# Fitting a nanobody to an FHA domain-containing protein

The site on this target, an FHA domain-containing protein from Hyphomicrobiales, posed a mixed chemical problem. A helical stretch displayed hydrophobic side chains among charged ones, and a neighbouring strand offered arginines and backbone groups. A binder had to cover the greasy surface without stranding polar atoms away from water or a partner.

Target sequence: MLPHVTLTLARGPDFPDGSVDRGYEIDAPLDADGQLDPALWLEQRVHCRVRRFWLGEPNRDGRLVHRQGGFGGGTWLIDYDDRTTDDDEPGYRLGSHRFIKGEYVSIRDDDTMRTFRVSHVRRS

Starting nanobody: QLQLVESGGGLVQAGGSMRLSCAASGSLIGYIVGWHRQAPGKQRELVAAIYGVITAYDDSVKGRFTISRDNTKNTVYLQMNSLKVEDTAVYYCARQHYSDDEWDYWGQGTQVTVSS

Backbone model:
């Protein structure tokens, strides 16, 4: 069973207080240090689900995917199920962040790099 | 049109070794390549996968099988050691783009038979 991670929008220019109603739910292939693990992803990739929730917009569901060839041995991306063209927004260096409650991660969301707080991690 | 061709199967005694090859007619850059097997009356199961330098294995073959890749030949190998009778199956290679969730091309398969 993959860890379940909740990310909520951290404070930033557009949202000075952050938002608990804007973020991501991820079934994430984490190692013991809370970092994304490409080998675990390769084993479990059909289970690496992502849900983006954003107040005022429909929820979007997708998959976490690993693309090799970037800095740090690859790039982590969200591939949404409702993608109609090549306009997917790639994740930004998620492999260099730790998914531990209270830590921060950055994700390119709607062409904007935004910072999210790890609000919850549930290990099965 | 992409073709995947498996070779290297045959009859081997339990405890023996065998190497399977999966030759692709085109580039495998950006693709996960998986070895699957199907024993009679059973569902096809993923045995090992390779994506660049990253590898993954089913628990039933860890420590006995090794998947590897030669990008200059567009070929993926499955080295099978310490073979058991329960490894008897038709072995298939397949590919999947890293951004997809289904295998999109399959080889015709190669039979591996392990005798006691």
């Amino acid at each position: 069973m993959l860890p379940h991670v909740t990310l909520t929008l951290a404070r930033g220019p557009d949202f000075p207080d952050g938002s608990v109603d804007r973020g991501y739910e991820i079934d994430a292939p984490l190692d013991a240090d809370g970092q994304l693990d490409p080998a675990l992803w390769l084993e479990q990739r059909v289970h690496c689900r992502v849900r983006r929730f954003w107040l005022g917009e429909p929820n979007r569901d997708g998959r976490l995917v690993h693309r090799q060839g970037g800095f740090g041995g690859g790039t982590w991306l969200i591939d949404y199920d409702d993608r109609t063209t090549d306009d997917d927004e790639p994740g930004y260096r998620l492999g260099s962040h730790r998914f531990i409650k209270g830590e921060y991660v950055s994700i390119r969301d709607d062409d904007t790099m935004r910072t999210f707080r790890v609000s919850h991690v549930r290990r099965s | 049109q992409l073709q995947l061709v498996e070779s290297g199967g045959g009859l081997v005694q339990a405890g023996g070794s065998m190497r399977l090859s999966c030759a692709a007619s085109g580039s495998l850059i950006g693709y996960i390549v998986g070895w699957h097997r199907q024993a009679p009356g059973k569902q096809r199961e993923l045995v090992a996968a390779i994506y660049g330098v990253i590898t993954a294995y089913d628990d039933s073959v860890k420590g006995r099988f090794t998947i590897s890749r030669d990008n200059t030949k567009n070929t993926v190998y499955l080295q099978m050691n310490s073979l058991k009778v329960e490894d008897t199956a038709v072995y298939y290679c397949a590919r999947q783009h890293y951004s997809d969730d289904e295998w999109d091309y399959w080889g015709q398969g190669t039979q591996v038979t392990v005798s006691s």

All structures and binding outcomes here came from computation, and none was measured. Numbering runs sequentially along each chain rather than following an antibody scheme.

Initially, the binder's CDR1 and CDR2 loops gathered around target Leu42, while CDR3 lay against target Arg45, Arg63 and Arg67. Each mutant was built from and compared with the parent sequence, meaning the best design up to that point.

## CDR2 and CDR3 between helix and strand

The Tyr51Thr mutant was predicted to bind less tightly than the parent sequence. Binder Tyr51 had rested against target Trp41, Leu42, His66 and Gln68, hydrogen-bonding to the backbone of the last two. Threonine may have been too short to reach that backbone, but the mutant could not be placed reliably.

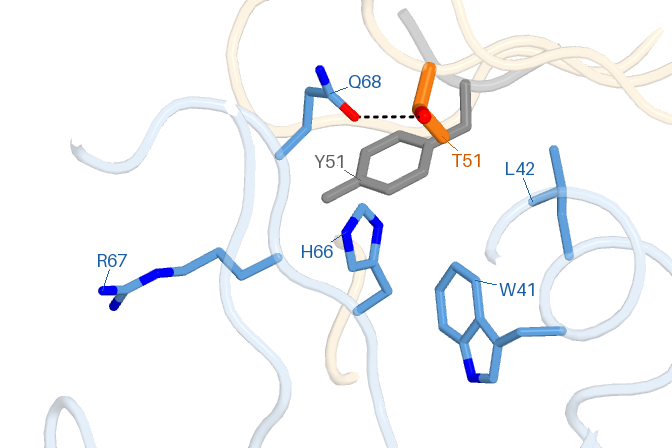
Tyr51Thr, with the old side chain in gray, the new one in orange, and target residues including Trp41, Leu42, His66 and Gln68 in blue. In every panel, a dashed line is a polar contact in that particular model; the text follows the consensus of the predictions, so the two can differ.

Given Asp101Leu, the binder was expected to bind better. Aspartate had touched only target Arg63, whereas leucine also reached Arg45 and Val46. Arginine carries a hydrocarbon stem beneath its charged tip, so these residues probably offered leucine a nonpolar resting place. The change was carried forward.

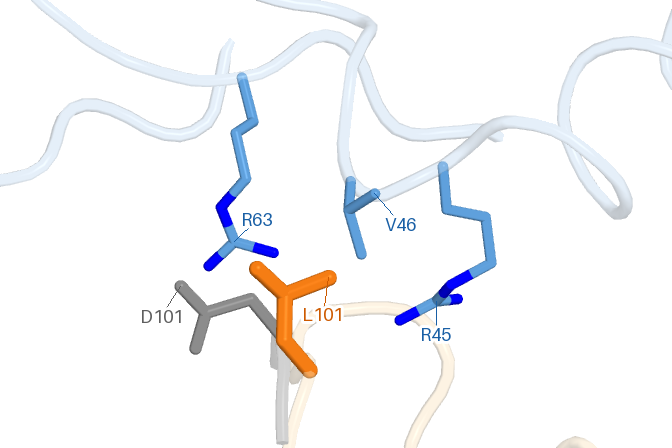
Asp101Leu beside target Arg45, Val46 and Arg63.

## The helical face and its flanks

Ile32Gln rendered the binder far less potent in the prediction. The CDR1 isoleucine had leaned on target Leu42 and Arg45, and no trustworthy arrangement emerged for the mutant. A polar amide was plausibly a poor substitute against this surface.

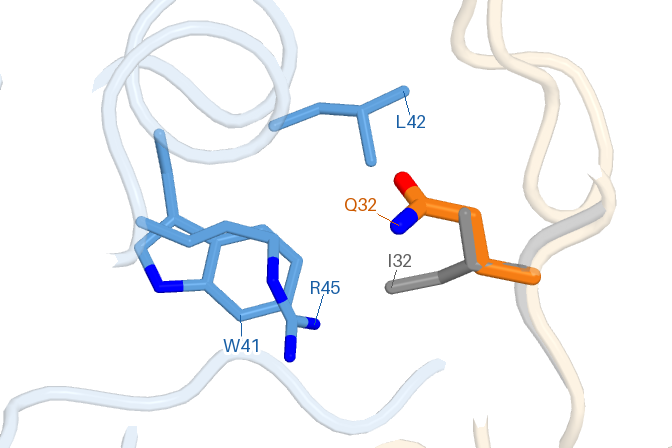
Ile32Gln, laid onto the parent's pose, near target Trp41, Leu42 and Arg45.

Ala56Trp/Tyr98Ser greatly weakened predicted binding. Binder Ala56 had sat against target Leu42 and Glu43, while Tyr98 had contacted target Val65 and Arg67 and made a backbone hydrogen bond to Arg45. The mutant's placement was uncertain, and either the added bulk or the missing ring could have been responsible.

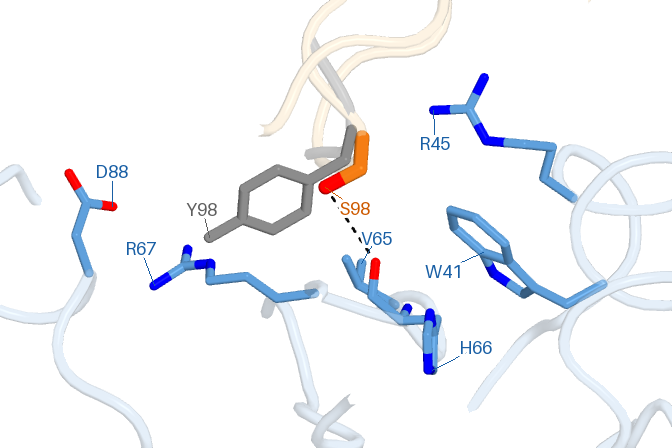
Tyr98Ser with target residues including Arg45, Val65 and Arg67.

In a word, the forecast for Ile54Trp/Leu101Ile was worse, and by a wide margin. Tryptophan kept target Pro38 and Ala39 but lost Leu42 and Gln68, and binder Tyr51 no longer rested on target His66. Isoleucine at 101 retained only target Arg63. Packing thinned at both positions, so neither change could be blamed alone.

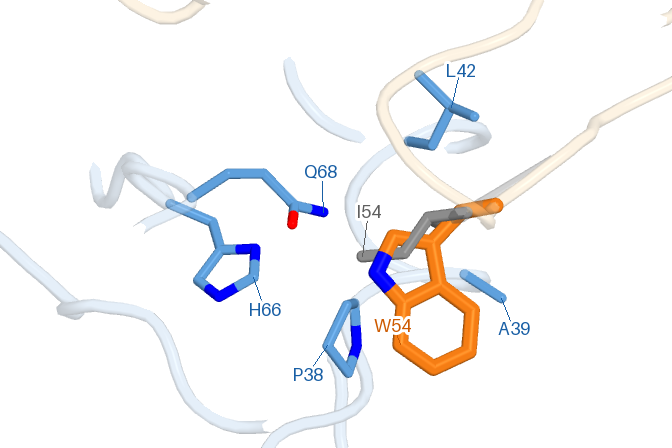
Ile54Trp near target Pro38, Ala39, Leu42, His66 and Gln68.

## CDR3 and the arginines

The Leu101Glu complex was modelled as less tight than that of the parent sequence. Glutamate formed a salt bridge with target Arg63 but gave up Arg45 and Val46, and binder Tyr98 and Asp100 lost their backbone hydrogen bonds to Arg45. Pairing the charges apparently did not repay those losses.

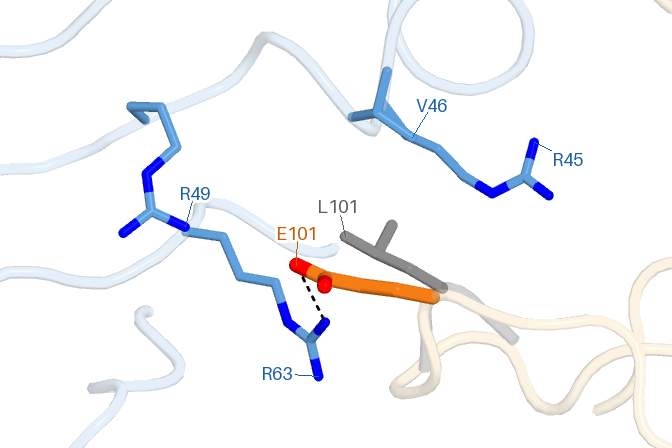
Leu101Glu among target Arg45, Val46, Arg49 and Arg63.

With Asp100Ser, the binder was predicted to hold the target better. Both residues made the same backbone hydrogen bond to target Arg45, so the contacts did not explain the gain. Ser100 joined Leu101 in the parent sequence.

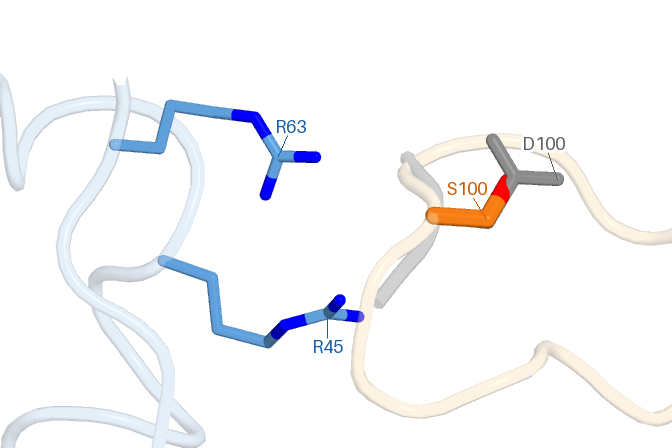
Asp100Ser beside target Arg45 and Arg63.

## Across the binding loops

Gly52Asn/Tyr98Ala left the binder far less potent by computation, with no dependable bound structure. Binder Gly52 had only grazed target Gln68, whereas Tyr98 had lain against target Arg67 and bonded through its backbone to Arg45. Removing the ring may have been costly, but so may replacing glycine, which permits unusual loop geometry.

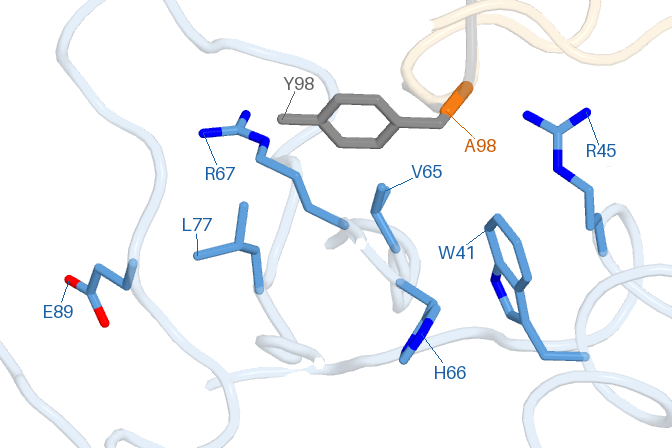
Tyr98Ala with target residues including Arg45, Val65, Arg67 and Leu77.

Ala56Arg/Ser100Trp weakened modelled binding. Arginine kept alanine's contacts with target Leu42 and Glu43 without adding a salt bridge, and tryptophan preserved the backbone hydrogen bond to target Arg45. The larger side chains found no new partners, though the contacts gave no clear reason for the decline.

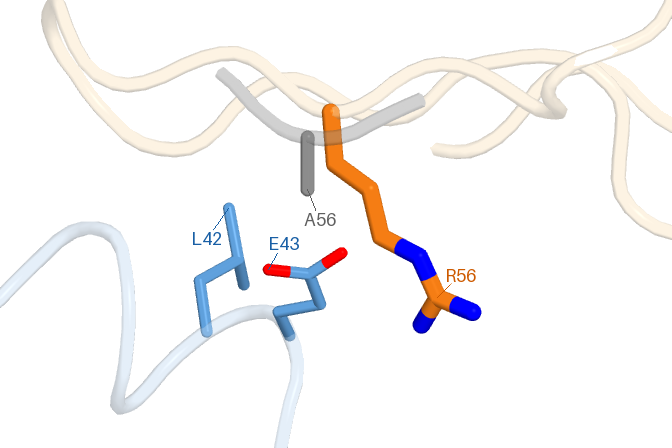
Ala56Arg beside target Leu42 and Glu43.

The computed verdict on Ile32Phe/Tyr98Ser was, in short, much worse. The changes replaced the isoleucine lying on target Leu42 and Arg45 and removed the ring lying on target Arg67, and the resulting geometry was unreliable. Every mutant lacking binder Tyr98 had fared badly, but each also carried another change, so the ring's importance remained an inference.

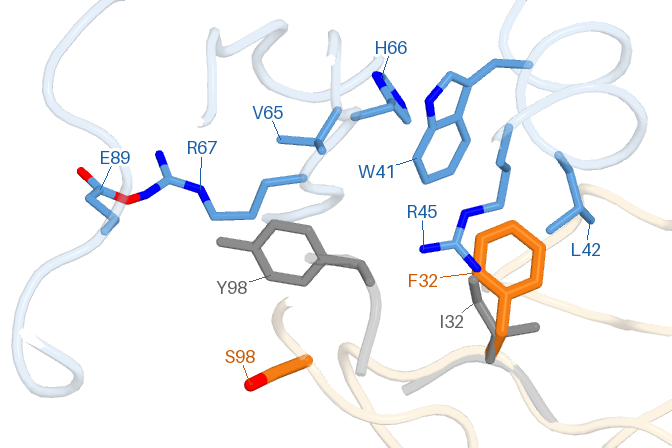
Ile32Phe/Tyr98Ser, laid onto the parent's pose, near target residues including Trp41, Leu42, Arg45 and Arg67.

The Tyr51Asn/Ser99Thr mutant was predicted to form a tighter complex than the parent sequence. Asparagine touched less of the target than tyrosine had, but still met Leu42 and Gln68 and hydrogen-bonded to the His66 backbone. Threonine kept serine's backbone hydrogen bond to target Arg63 and added contacts with Asp79 and Pro90.

Elsewhere, binder Ile32 gained target Trp41 and binder Tyr98 gained target Leu77 and Pro90, while binder Ile54 lost target Leu42. Broader CDR3 packing may have helped, although neither change was tested alone. Both were carried forward.

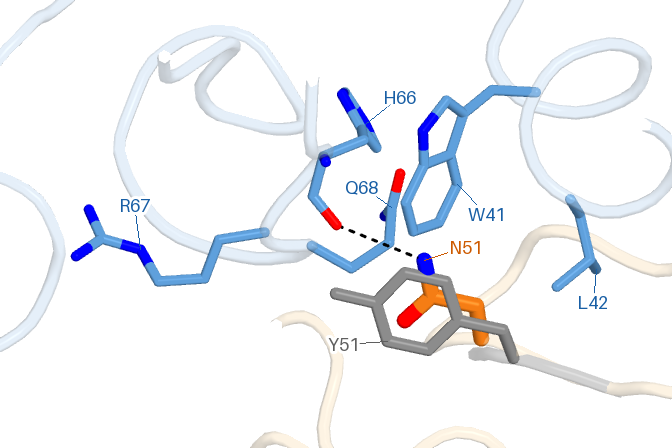
Tyr51Asn with target Trp41, Leu42, His66, Arg67 and Gln68.

## Side chains along the helix

Given Ala56His/Leu101Asp, the binder was expected to bind worse. Histidine still met target Leu42 and Glu43, but aspartate lost target Arg45 and merely brushed Val46 and Arg63. Binder Ile54 also traded target Gln68 for Leu42. The result agreed with the earlier preference for leucine at 101, though histidine may have contributed.

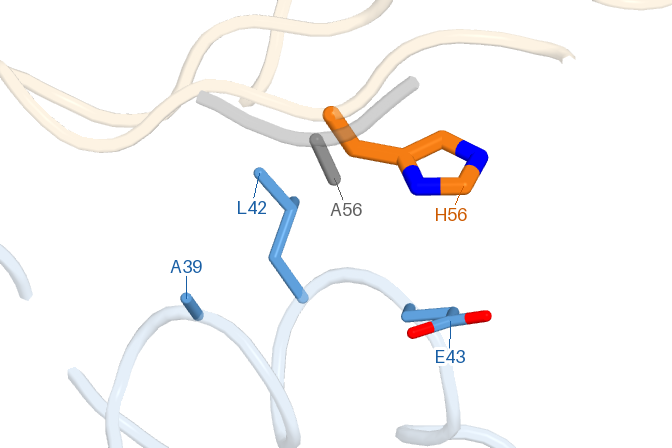
Ala56His near target Ala39, Leu42 and Glu43.

Leu101Phe made the modelled binder far less potent. Phenylalanine touched target Arg45, Val46 and Arg63 just as leucine had, and binder Tyr98 and Ser100 even gained backbone hydrogen bonds to Arg45. These contacts did not account for the drop; perhaps a rigid, flat ring fitted the surface less comfortably.

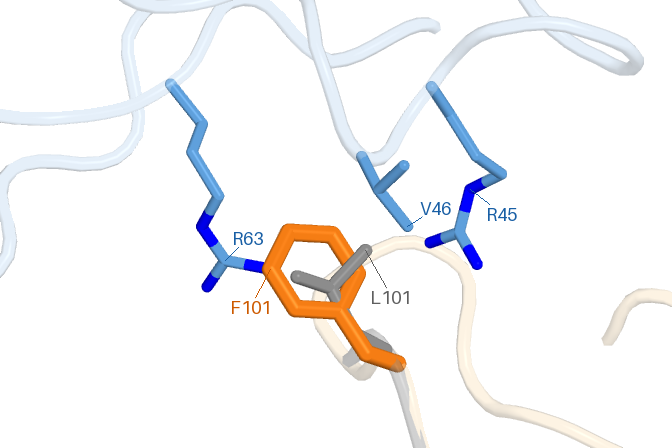
Leu101Phe against target Arg45, Val46 and Arg63.

Ile32Val sharply weakened predicted binding. Isoleucine had spanned target Trp41, Leu42 and Arg45, and the valine mutant could not be positioned with confidence. Valine is similarly greasy but one carbon smaller, so together with the glutamine result, this suggested that both reach and hydrophobicity mattered.

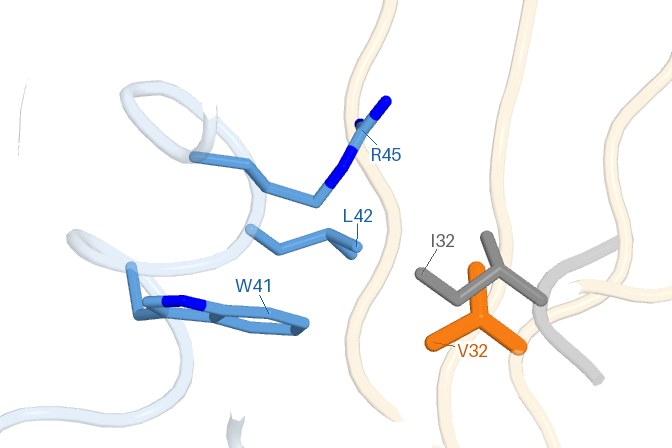
Ile32Val beside target Trp41, Leu42 and Arg45.

Put briefly, the prediction for Ile54Leu was far worse. Isoleucine had contacted target Pro38, Ala39 and Gln68, while leucine kept only Pro38, and binder Asn51 also lost its packing against Gln68. Because the two side chains are isomers, the position of the branch probably made the difference.

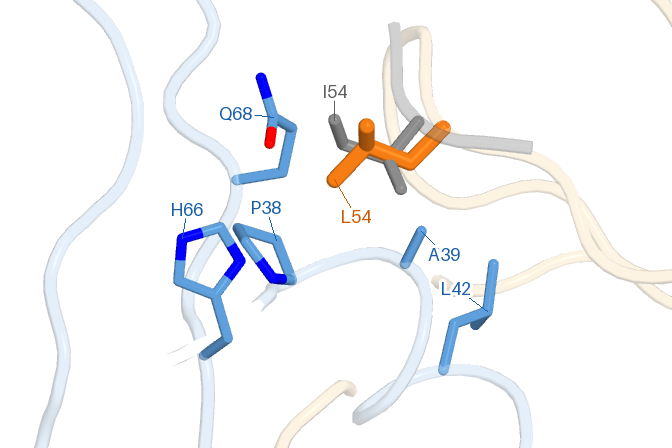
Ile54Leu with target Pro38, Ala39, Leu42, His66 and Gln68.

The Ala49Trp complex was computed to be much less tight than that of the parent sequence. Alanine's methyl group had nestled against target Leu42. The mutant yielded no credible binding geometry, possibly because there was no room for an indole ring.

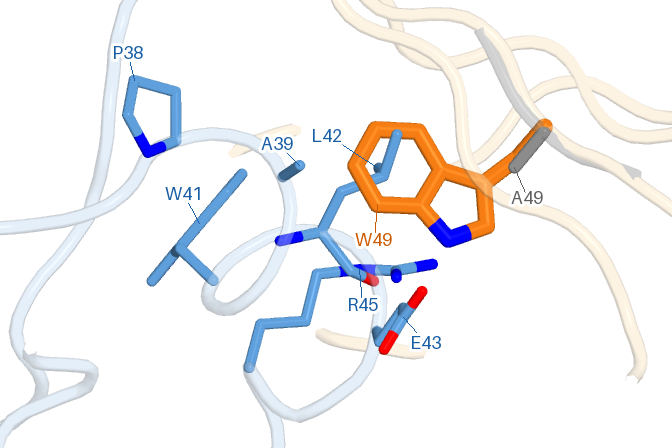
Ala49Trp, laid onto the parent's pose, near target residues including Trp41, Leu42 and Glu43.

## The whole interface

The best design overall carried Tyr51Asn/Ser99Thr/Asp100Ser/Asp101Leu. It was predicted to bind far better than the starting nanobody, and its interface was modelled with confidence.

Final sequence: QLQLVESGGGLVQAGGSMRLSCAASGSLIGYIVGWHRQAPGKQRELVAAINGVITAYDDSVKGRFTISRDNTKNTVYLQMNSLKVEDTAVYYCARQHYTSLEWDYWGQGTQVTVSS

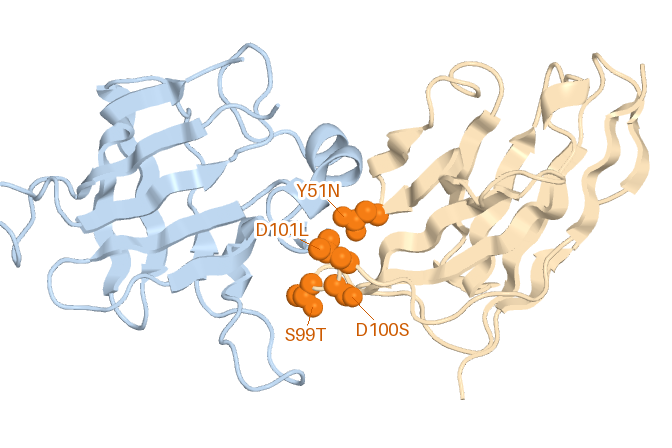
The final complex, with the target in pale blue, the binder in pale orange, and side chains that differ from the start as orange spheres.

Along the target's helix, the predictions favored precisely shaped aliphatic side chains on the binder: Ile32 against Trp41, Leu42 and Arg45, Ile54 against Pro38 and Ala39, and Leu101 against Arg45, Val46 and nearby Arg63. They favored a small alanine at binder position 49 and probably at 56, although the latter was only changed alongside other positions.

Toward the target's strands, the favored binder combined Asn51, bonded to the backbone of target His66, with the ring of Tyr98 and the compact Thr99, both of which reached target Pro90. Binder Gln96, never varied, supplied a hydrogen bond to target Arg45, and a small, neutral serine suited position 100.

The predictions argued against acidic residues at binder positions 100 and 101 despite the nearby arginines, against large rings at 49 and 101, and against treating similar hydrophobic side chains as interchangeable at 32 and 54.